# Mutating a minibinder against an LXG domain-containing protein

The target is an LXG domain-containing protein.

Target sequence: MKPNTGFYVQKINDIVKETEAIGEKMNPNYEAIRQAIDEDKLADLTPESLQATTAIFEEGTAKYQAMLTEISQLRPPAKVLGIHKKFEKAYENYVAGCEEMIASIQKTVDVPAFDAAEAKQDAATDVISFAIQRMTNLLLGR

Starting binder sequence: NSLKKVFEEEKEYLKNHGFPGLRLIAIYYKLREAGVSKEEIVEFFKEAAKELNIPNAEELLKLFEEFVKSQ

Computed backbone of the complex, before any changes:
Amino acid sequence: MKPNTGFYVQKINDIVKETEAIGEKMNPNYEAIRQAIDEDKLADLTPESLQATTAIFEEGTAKYQAMLTEISQLRPPAKVLGIHKKFEKAYENYVAGCEEMIASIQKTVDVPAFDAAEAKQDAATDVISFAIQRMTNLLLGR
Amino acid sequence: NSLKKVFEEEKEYLKNHGFPGLRLIAIYYKLREAGVSKEEIVEFFKEAAKELNIPNAEELLKLFEEFVKSQ
């Protein structure tokens, strides 16, 4: 049986592109909270603004969850099976971090929880980037 | 002309996001499905890297060319 490498690679590429697009849409809301934390201006974040940000983050996180489902359903070529599983796990961790970040901004900003969620997201994106680079190298034959 | 449009769209994406190797492989398969020859695809990426002044693309393009030959 021949693996469908072309389909797999096109799907992973589409997922990476969509992941970037989702993050770009959410980033202004994240930056507003990050800046308020860093500048000790949390009072500027009204419950209404946090509720609006929550809605945006929930929409983006639901899209990330759909991407994770797609990743879990792909049939990777044998040569990238191991790194595909690492990519999937890292993506799962990223989604968990997004969910934790949403939880940290209910009514007020729970700064330790927000920071922990951010750190989880950052660690996950580092592993995702490594996984994509490794997958690329394996597919190119190095 | 739809093929020329595809080339221009992919070049614009590469200009804005650099030369991610996974993207080159994805575009390779997309163009092969559209009937573009292996040689045409390799030439497209070489010309795109030169036109966009992509730093350090030579090693990636050499590996990509070897990949294409193995297909």

Every structure and binding effect described here is a computational prediction, with no experimental measurement behind it.

## 1. What happens when the binder changes I to N at position 25 and K to E at position 30?

Result: The mutant is less likely to bind, by the model, than the starting design, which remains the baseline. In the binder's second helix, I25 rests against the target's hydrophobic V9, L139 and L140, while K30 only grazes target Q10. The mutant cannot be placed reliably. A polar amide probably suits that patch poorly, though either mutation could contribute.

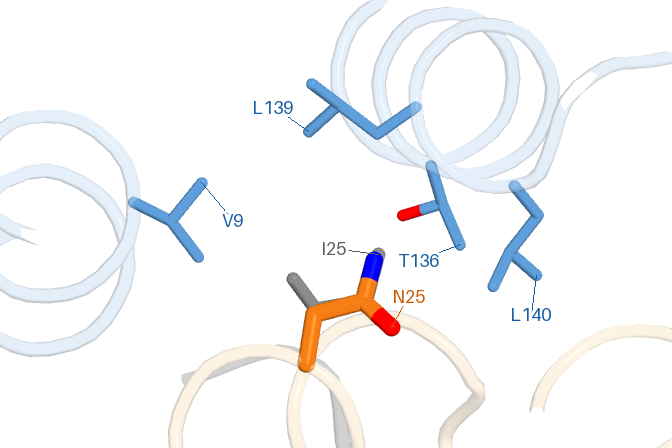
I to N at position 25, overlaid on the baseline pose, with the old side chain gray, the new one orange, and target V9, T136, L139 and L140 blue. Only one of the repeated predictions is pictured each time, with dashes for its possible hydrogen bonds; the text follows the consensus of the predictions, so the two can differ.

## 2. What about I to K at position 25, on its own?

Result: This mutation is predicted to be damaging. No dependable binding arrangement emerges, and here position 25 alone is responsible. Lysine's charge is presumably costly to bury among target V9, L139 and L140, which offer it no partner.

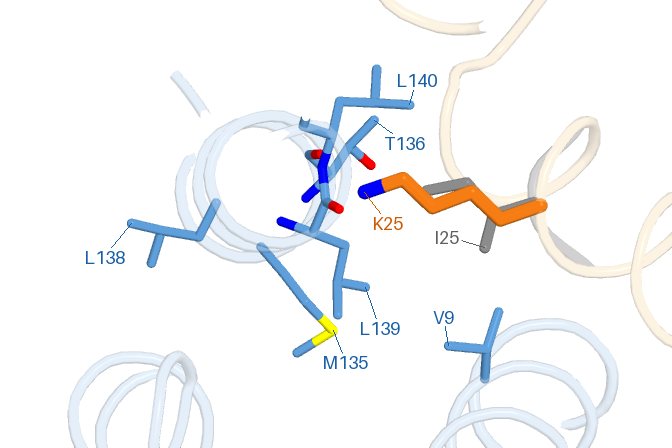
I to K at position 25, overlaid on the baseline pose near target V9, L139 and L140.

## 3. What does E to D at position 59 do?

Result: The change is predicted to be tolerated, but is not kept. E59, in the binder's fourth helix, forms a salt bridge with target R142. The shorter aspartate makes no lasting contact, suggesting that this bridge contributes little.

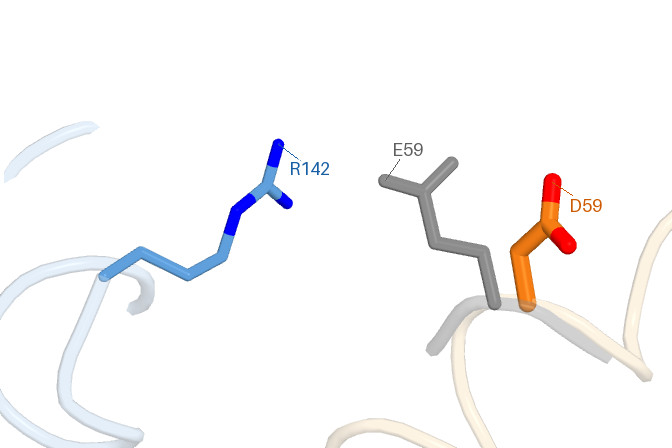
E to D at position 59, shown with target R142.

## 4. How does Y to E at position 29 fare?

Result: It is expected to reduce affinity. Binder Y29, in the second helix, lies against target T5 and G6, whereas the glutamate mutant has no clear placement. Glycine leaves a flat stretch of helix exposed, which a broad ring plausibly covers better than a flexible acid.

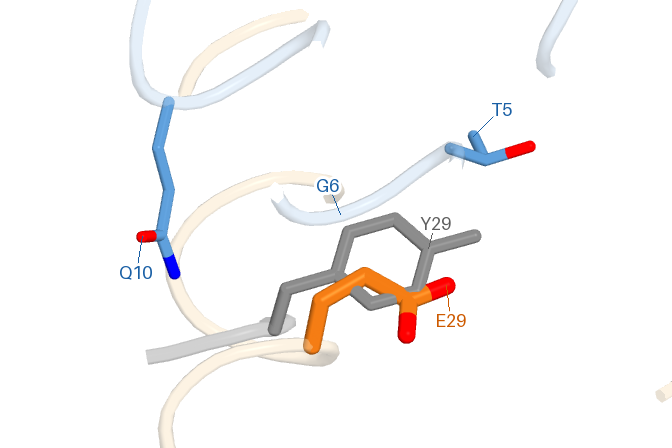
Y to E at position 29, with target T5, G6 and Q10.

## 5. What follows from L to V at position 22?

Result: The modelled interaction gets weaker. Binder L22, also in the second helix, nestles against target I12 and I132 and makes a backbone hydrogen bond to target T136. With valine, the docking becomes uncertain. Both residues are hydrophobic, so valine's shorter reach or poorer fit in a helix may be the difficulty.

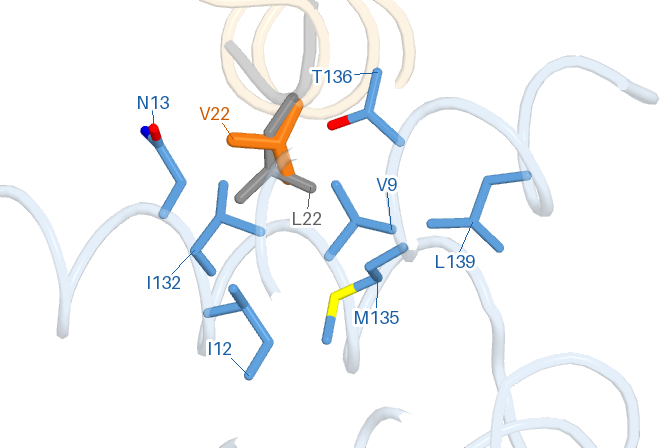
L to V at position 22, among target I12, I132 and T136.

## 6. What if L to T at position 22 accompanies Y to W at position 29?

Result: The pair is predicted to be damaging. It alters both the leucine facing target I12 and I132 and the ring over target T5 and G6, leaving no trustworthy pose. Threonine resembles valine in shape and adds polarity, which makes it a suspect, but tryptophan's effect cannot be separated out.

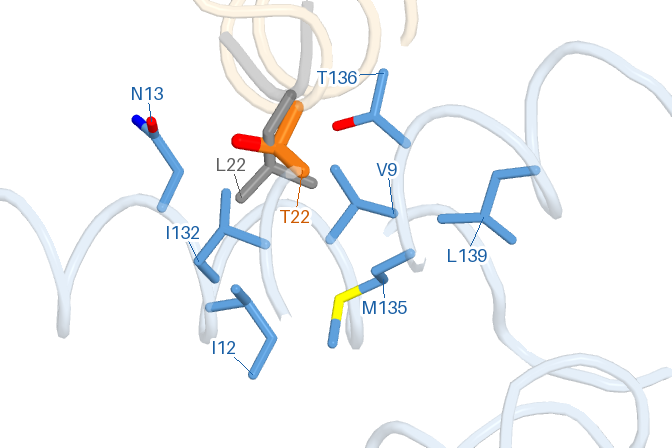
L to T at position 22, with target I12, I132 and T136.

## 7. Does L to Y at position 63 make a difference?

Result: The mutant is about as likely to bind, by the model, and the baseline stays. Either side chain leans on target R142 from the binder's fourth helix, and binder R23 gains contact with target N13. There seems to be room for a ring here, without a clear reward.

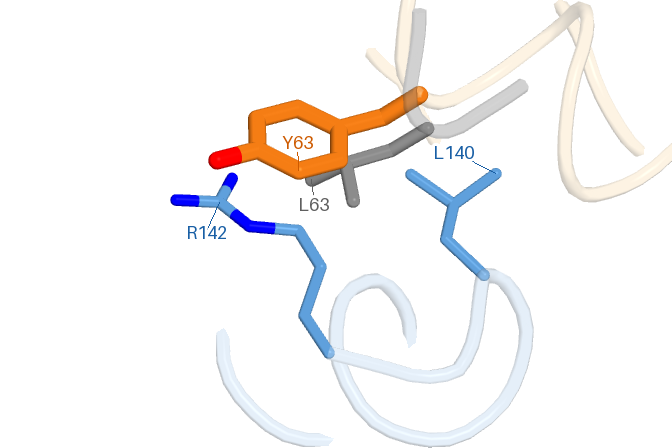
L to Y at position 63, beside target L140 and R142.

## 8. What comes of L to H at position 22 with R to Q at position 23?

Result: Together they are expected to reduce affinity. Binder R23 only brushes target N13 and K17, while L22 sits against target I12 and I132. The mutant's placement is unresolved. A polar histidine facing those isoleucines is a plausible cause, although neither mutation is tested alone.

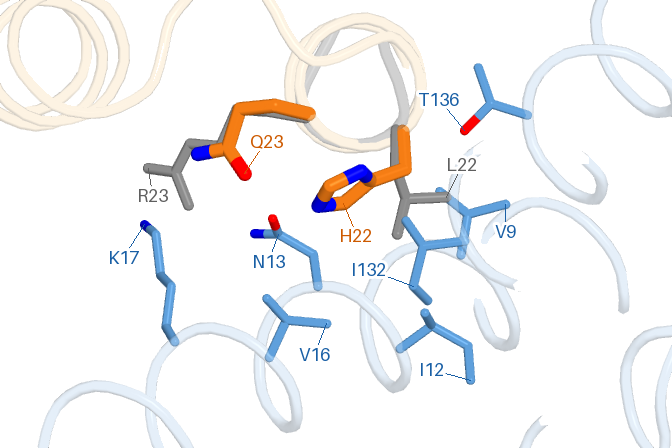
L to H at position 22 and R to Q at position 23, with target I12, N13, K17 and I132.

## 9. What is the effect of K to R at position 30?

Result: The mutant is far more likely to bind, by the model, and becomes the baseline. Arginine, like lysine, only skims target Q10, so its own contacts do not explain the gain. Elsewhere, binder H17 gains a hydrogen bond to target E20, and binder L22 adds contact with target V9 and a backbone hydrogen bond to target N13. Binder E33 loses its hydrogen bond to target Q10. The binder may be settling a little differently on the target.

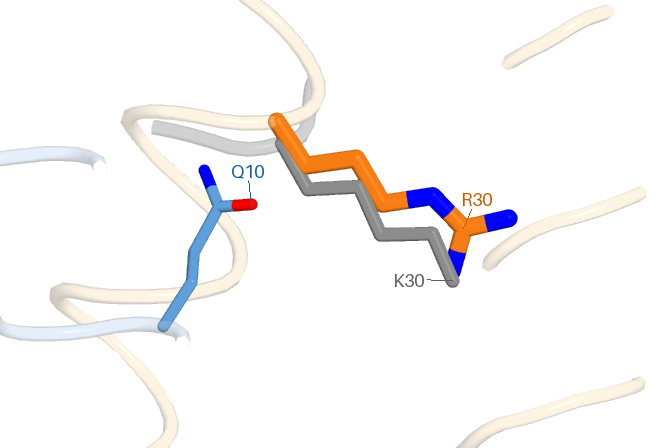
K to R at position 30, near target Q10.

## 10. How does the design respond to L to Q at position 60?

Result: The modelled interaction weakens. Binder L60, in the fourth helix, lightly touches target L140, and glutamine holds no steady contact. The contacts just gained by binder H17 and L22 disappear, although others form, including binder Y29 with target V9. Leucine may help position the binder's helices, which would let it matter from the edge of the interface.

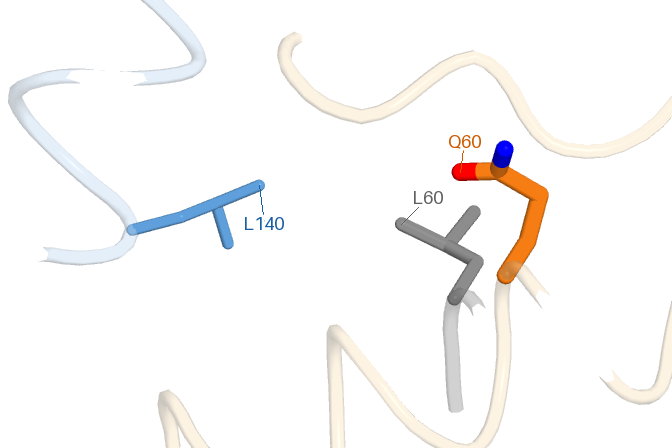
L to Q at position 60, shown with target L140.

## 11. What do N to S at position 16 and I to L at position 25 do together?

Result: They are predicted to be advantageous, and both join the baseline. Binder position 16 has no persistent target contact before or after. L25 keeps target L139 and L140 but gives up V9, which binder Y29 now reaches. Binder L22 trades target V9 and its bond to N13 for V16, binder R23 meets target K17, and binder H17 loses its bond to target E20. Leucine's shape may suit this patch better, but the credit belongs to the pair.

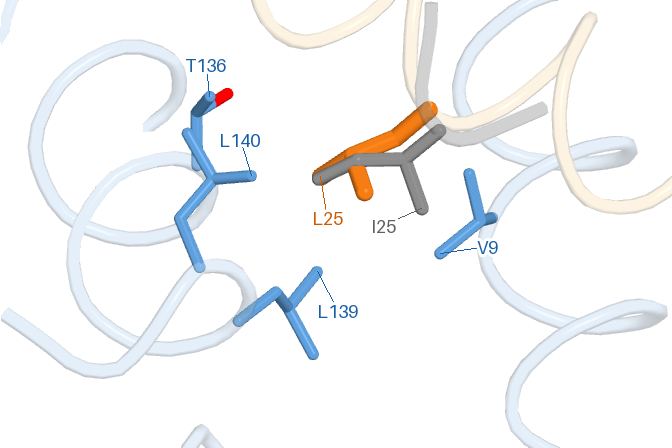
I to L at position 25, with target V9, L139 and L140.

## 12. What happens with R to N at position 23?

Result: This mutation is expected to enhance affinity and is carried forward. Binder R23 lies against target K17, bringing two positive charges close. The neutral asparagine rests on target N13 instead, probably relieving that repulsion. Binder Y13 now meets target K17, binder H17 regains its hydrogen bond to target E20, and binder A26 touches target V9, while binder L22 leaves target V16.

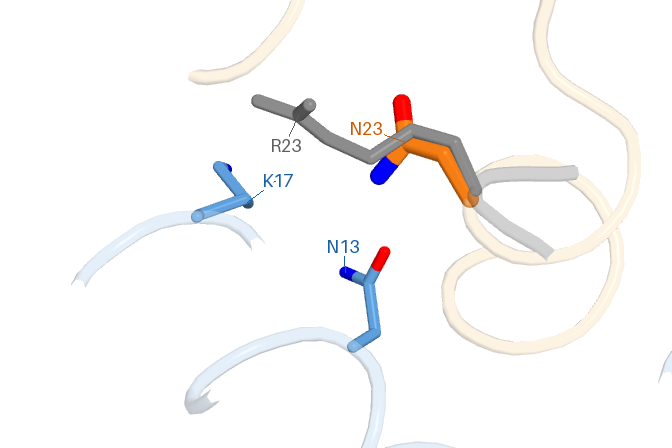
R to N at position 23, beside target N13 and K17.

## 13. How does Y to M at position 29 compare?

Result: By the model, the mutant is less likely to bind. Tyrosine covers target T5, G6 and V9, whereas methionine reaches G6 and Q10. Binder L25 picks up target V9 without making up the difference. A flexible hydrophobic chain seems a poor substitute for the flat ring.

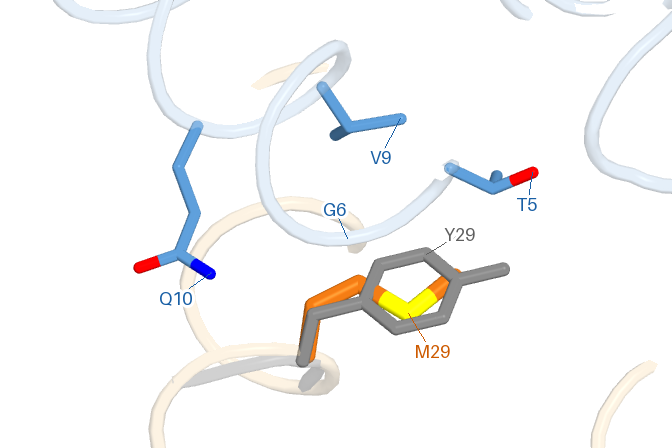
Y to M at position 29, with target T5, G6, V9 and Q10.

## 14. What about E to D at position 10 plus A to S at position 26?

Result: The modelled interaction gets much weaker. In the binder's first helix, D10 preserves the salt bridge to target K17. In the second, S26 keeps alanine's contacts with target Q10 and N13 but loses V9. A hydroxyl may be unwelcome where the helices meet so closely, though the shorter acid could share the blame.

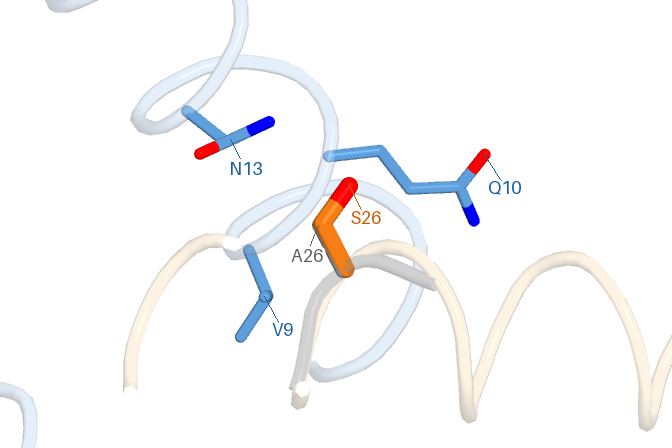
A to S at position 26, facing target V9, Q10 and N13.

## 15. What if L to T at position 22 is paired with Y to V at position 29?

Result: The combination is predicted to be severely damaging. Leucine's packing against target I12, N13 and I132 gives way to glancing contacts, and valine retains only target G6 from tyrosine's footprint. Binder A26 also loses target V9, and binder E33 its hydrogen bond to target Q10. The two smaller side chains probably leave the interface underfilled, with the share of each unknown.

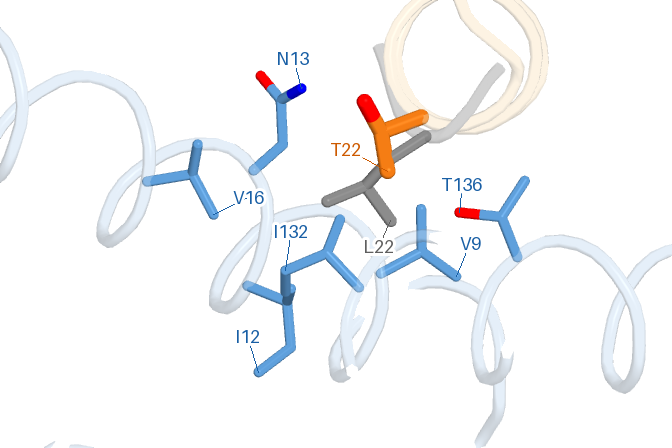
L to T at position 22, among target V9, I12, N13, I132 and T136.

## 16. How do H to F at position 17 and Y to F at position 29 fare?

Result: They are expected to reduce affinity. Binder F29 keeps tyrosine's contacts with target T5, G6 and V9. Binder F17 touches target E20 but cannot make histidine's hydrogen bond. Replacing the acid's polar partner with a nonpolar ring is a likely cost, although the missing tyrosine hydroxyl may also matter.

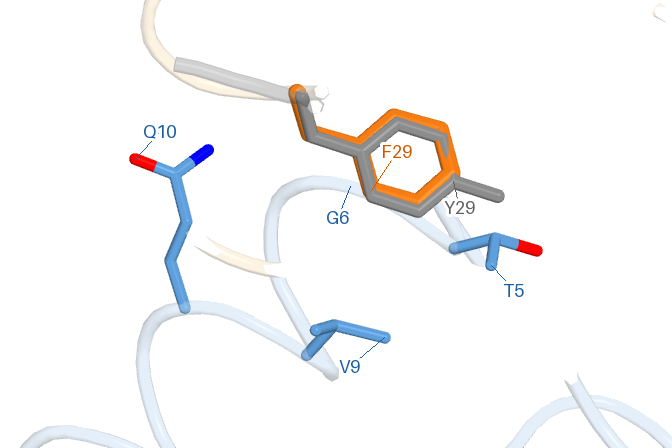
Y to F at position 29, with target T5, G6 and V9.

## 17. What follows from L to F at position 22 with N to H at position 23?

Result: The pair is predicted to be tolerated, and the baseline is unchanged. Binder F22 keeps target I12, N13 and I132 and extends to V9, M135 and T136, with a backbone hydrogen bond to the last. Binder H23 adds a hydrogen bond to target N13 and contact with target K17. The wider footprint brings no clear predicted gain, for reasons the contacts do not reveal.

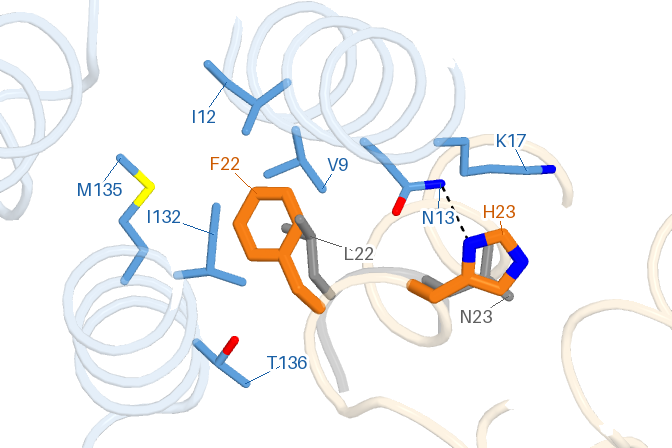
L to F at position 22 and N to H at position 23, with target I12, N13, K17, I132, M135 and T136.

## 18. What does N to P at position 23 do?

Result: The modelled interaction stays about as strong, and proline is not adopted. Like asparagine, it rests on target N13, while contact with target V9 passes from binder A26 to L25. Proline often disrupts helices, but this position appears close enough to the start of the second helix to accept it.

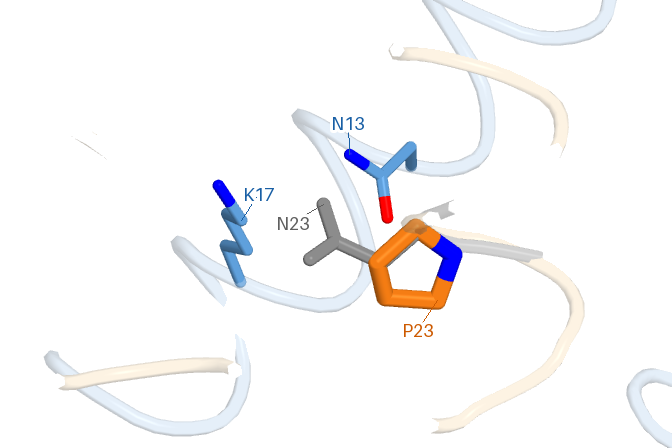
N to P at position 23, near target N13 and K17.

## 19. What is the effect of L to A at position 63?

Result: The mutant is far less likely to bind, by the model. In this baseline, binder L63 touches target L140 and R142, and alanine keeps only R142. The binder's first helix also shifts its contacts: E10 loses its salt bridge to target K17, and Y13 and H17 lose their hydrogen bonds to target E20. New contacts with target Q10, N13 and K17 do not compensate. Since tyrosine is tolerated in an earlier baseline, bulk here may help seat the whole binder.

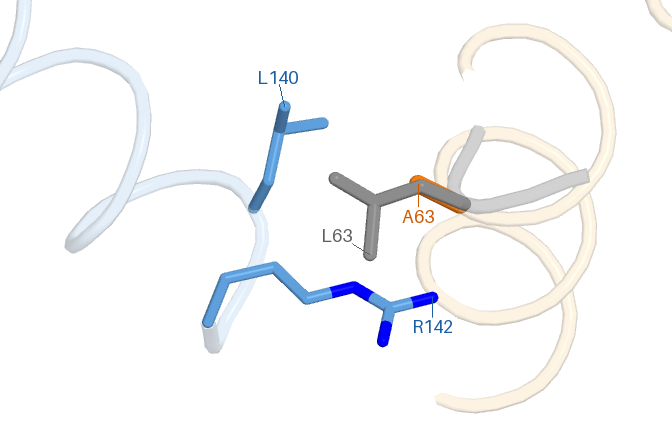
L to A at position 63, beside target L140 and R142.

## Which design comes out best?

The best design is mutant 12, which is far more likely to bind than the start, by the model, and has a confidently predicted interface. It carries N to S at position 16, R to N at position 23, I to L at position 25 and K to R at position 30.

Final binder sequence: NSLKKVFEEEKEYLKSHGFPGLNLLAIYYRLREAGVSKEEIVEFFKEAAKELNIPNAEELLKLFEEFVKSQ

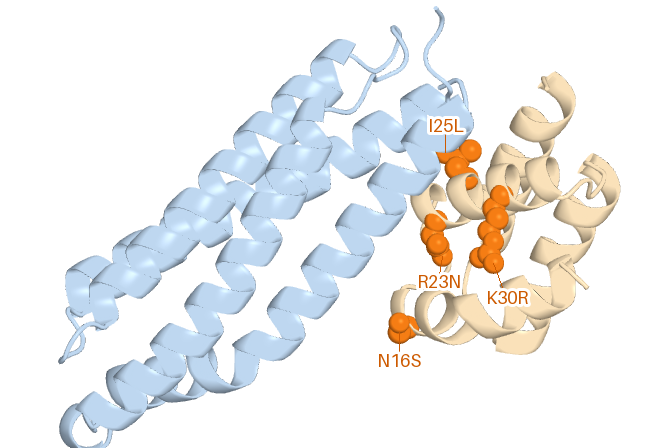
The whole final complex, with the target pale blue, the binder pale orange, and side chains that differ from the start as orange spheres.

## What does this target want from a binder?

The predictions favor a largely hydrophobic face on the binder's second helix. Position 22 suits a sizeable nonpolar side chain against target I12 and I132: leucine, or phenylalanine when accompanied by H23. Position 25 suits leucine or isoleucine against target L139 and L140. Alanine at 26 fits close to target V9, Q10 and N13, and tyrosine at 29 covers target T5, G6 and V9. Arginine is strongly favored over lysine at 30, with no direct contact to explain why.

On one flank, the binder's first helix supplies polar partners, with E10 pairing with target K17 and both Y13 and H17 bonding to target E20. Nearby, a neutral residue at binder position 23 is preferred to arginine. On the other flank, binder L63 and F67 meet target L140, and the predictions favor keeping bulk at 63 and leucine at 60. The salt bridge from binder position 59 appears dispensable.

The predictions argue against short or polar residues at binder position 22, polar or charged ones at 25, a positive charge at 23, and loss of the ring at 29. Serine at 26 and phenylalanine at 17 also call for caution, although each is tested only alongside another mutation.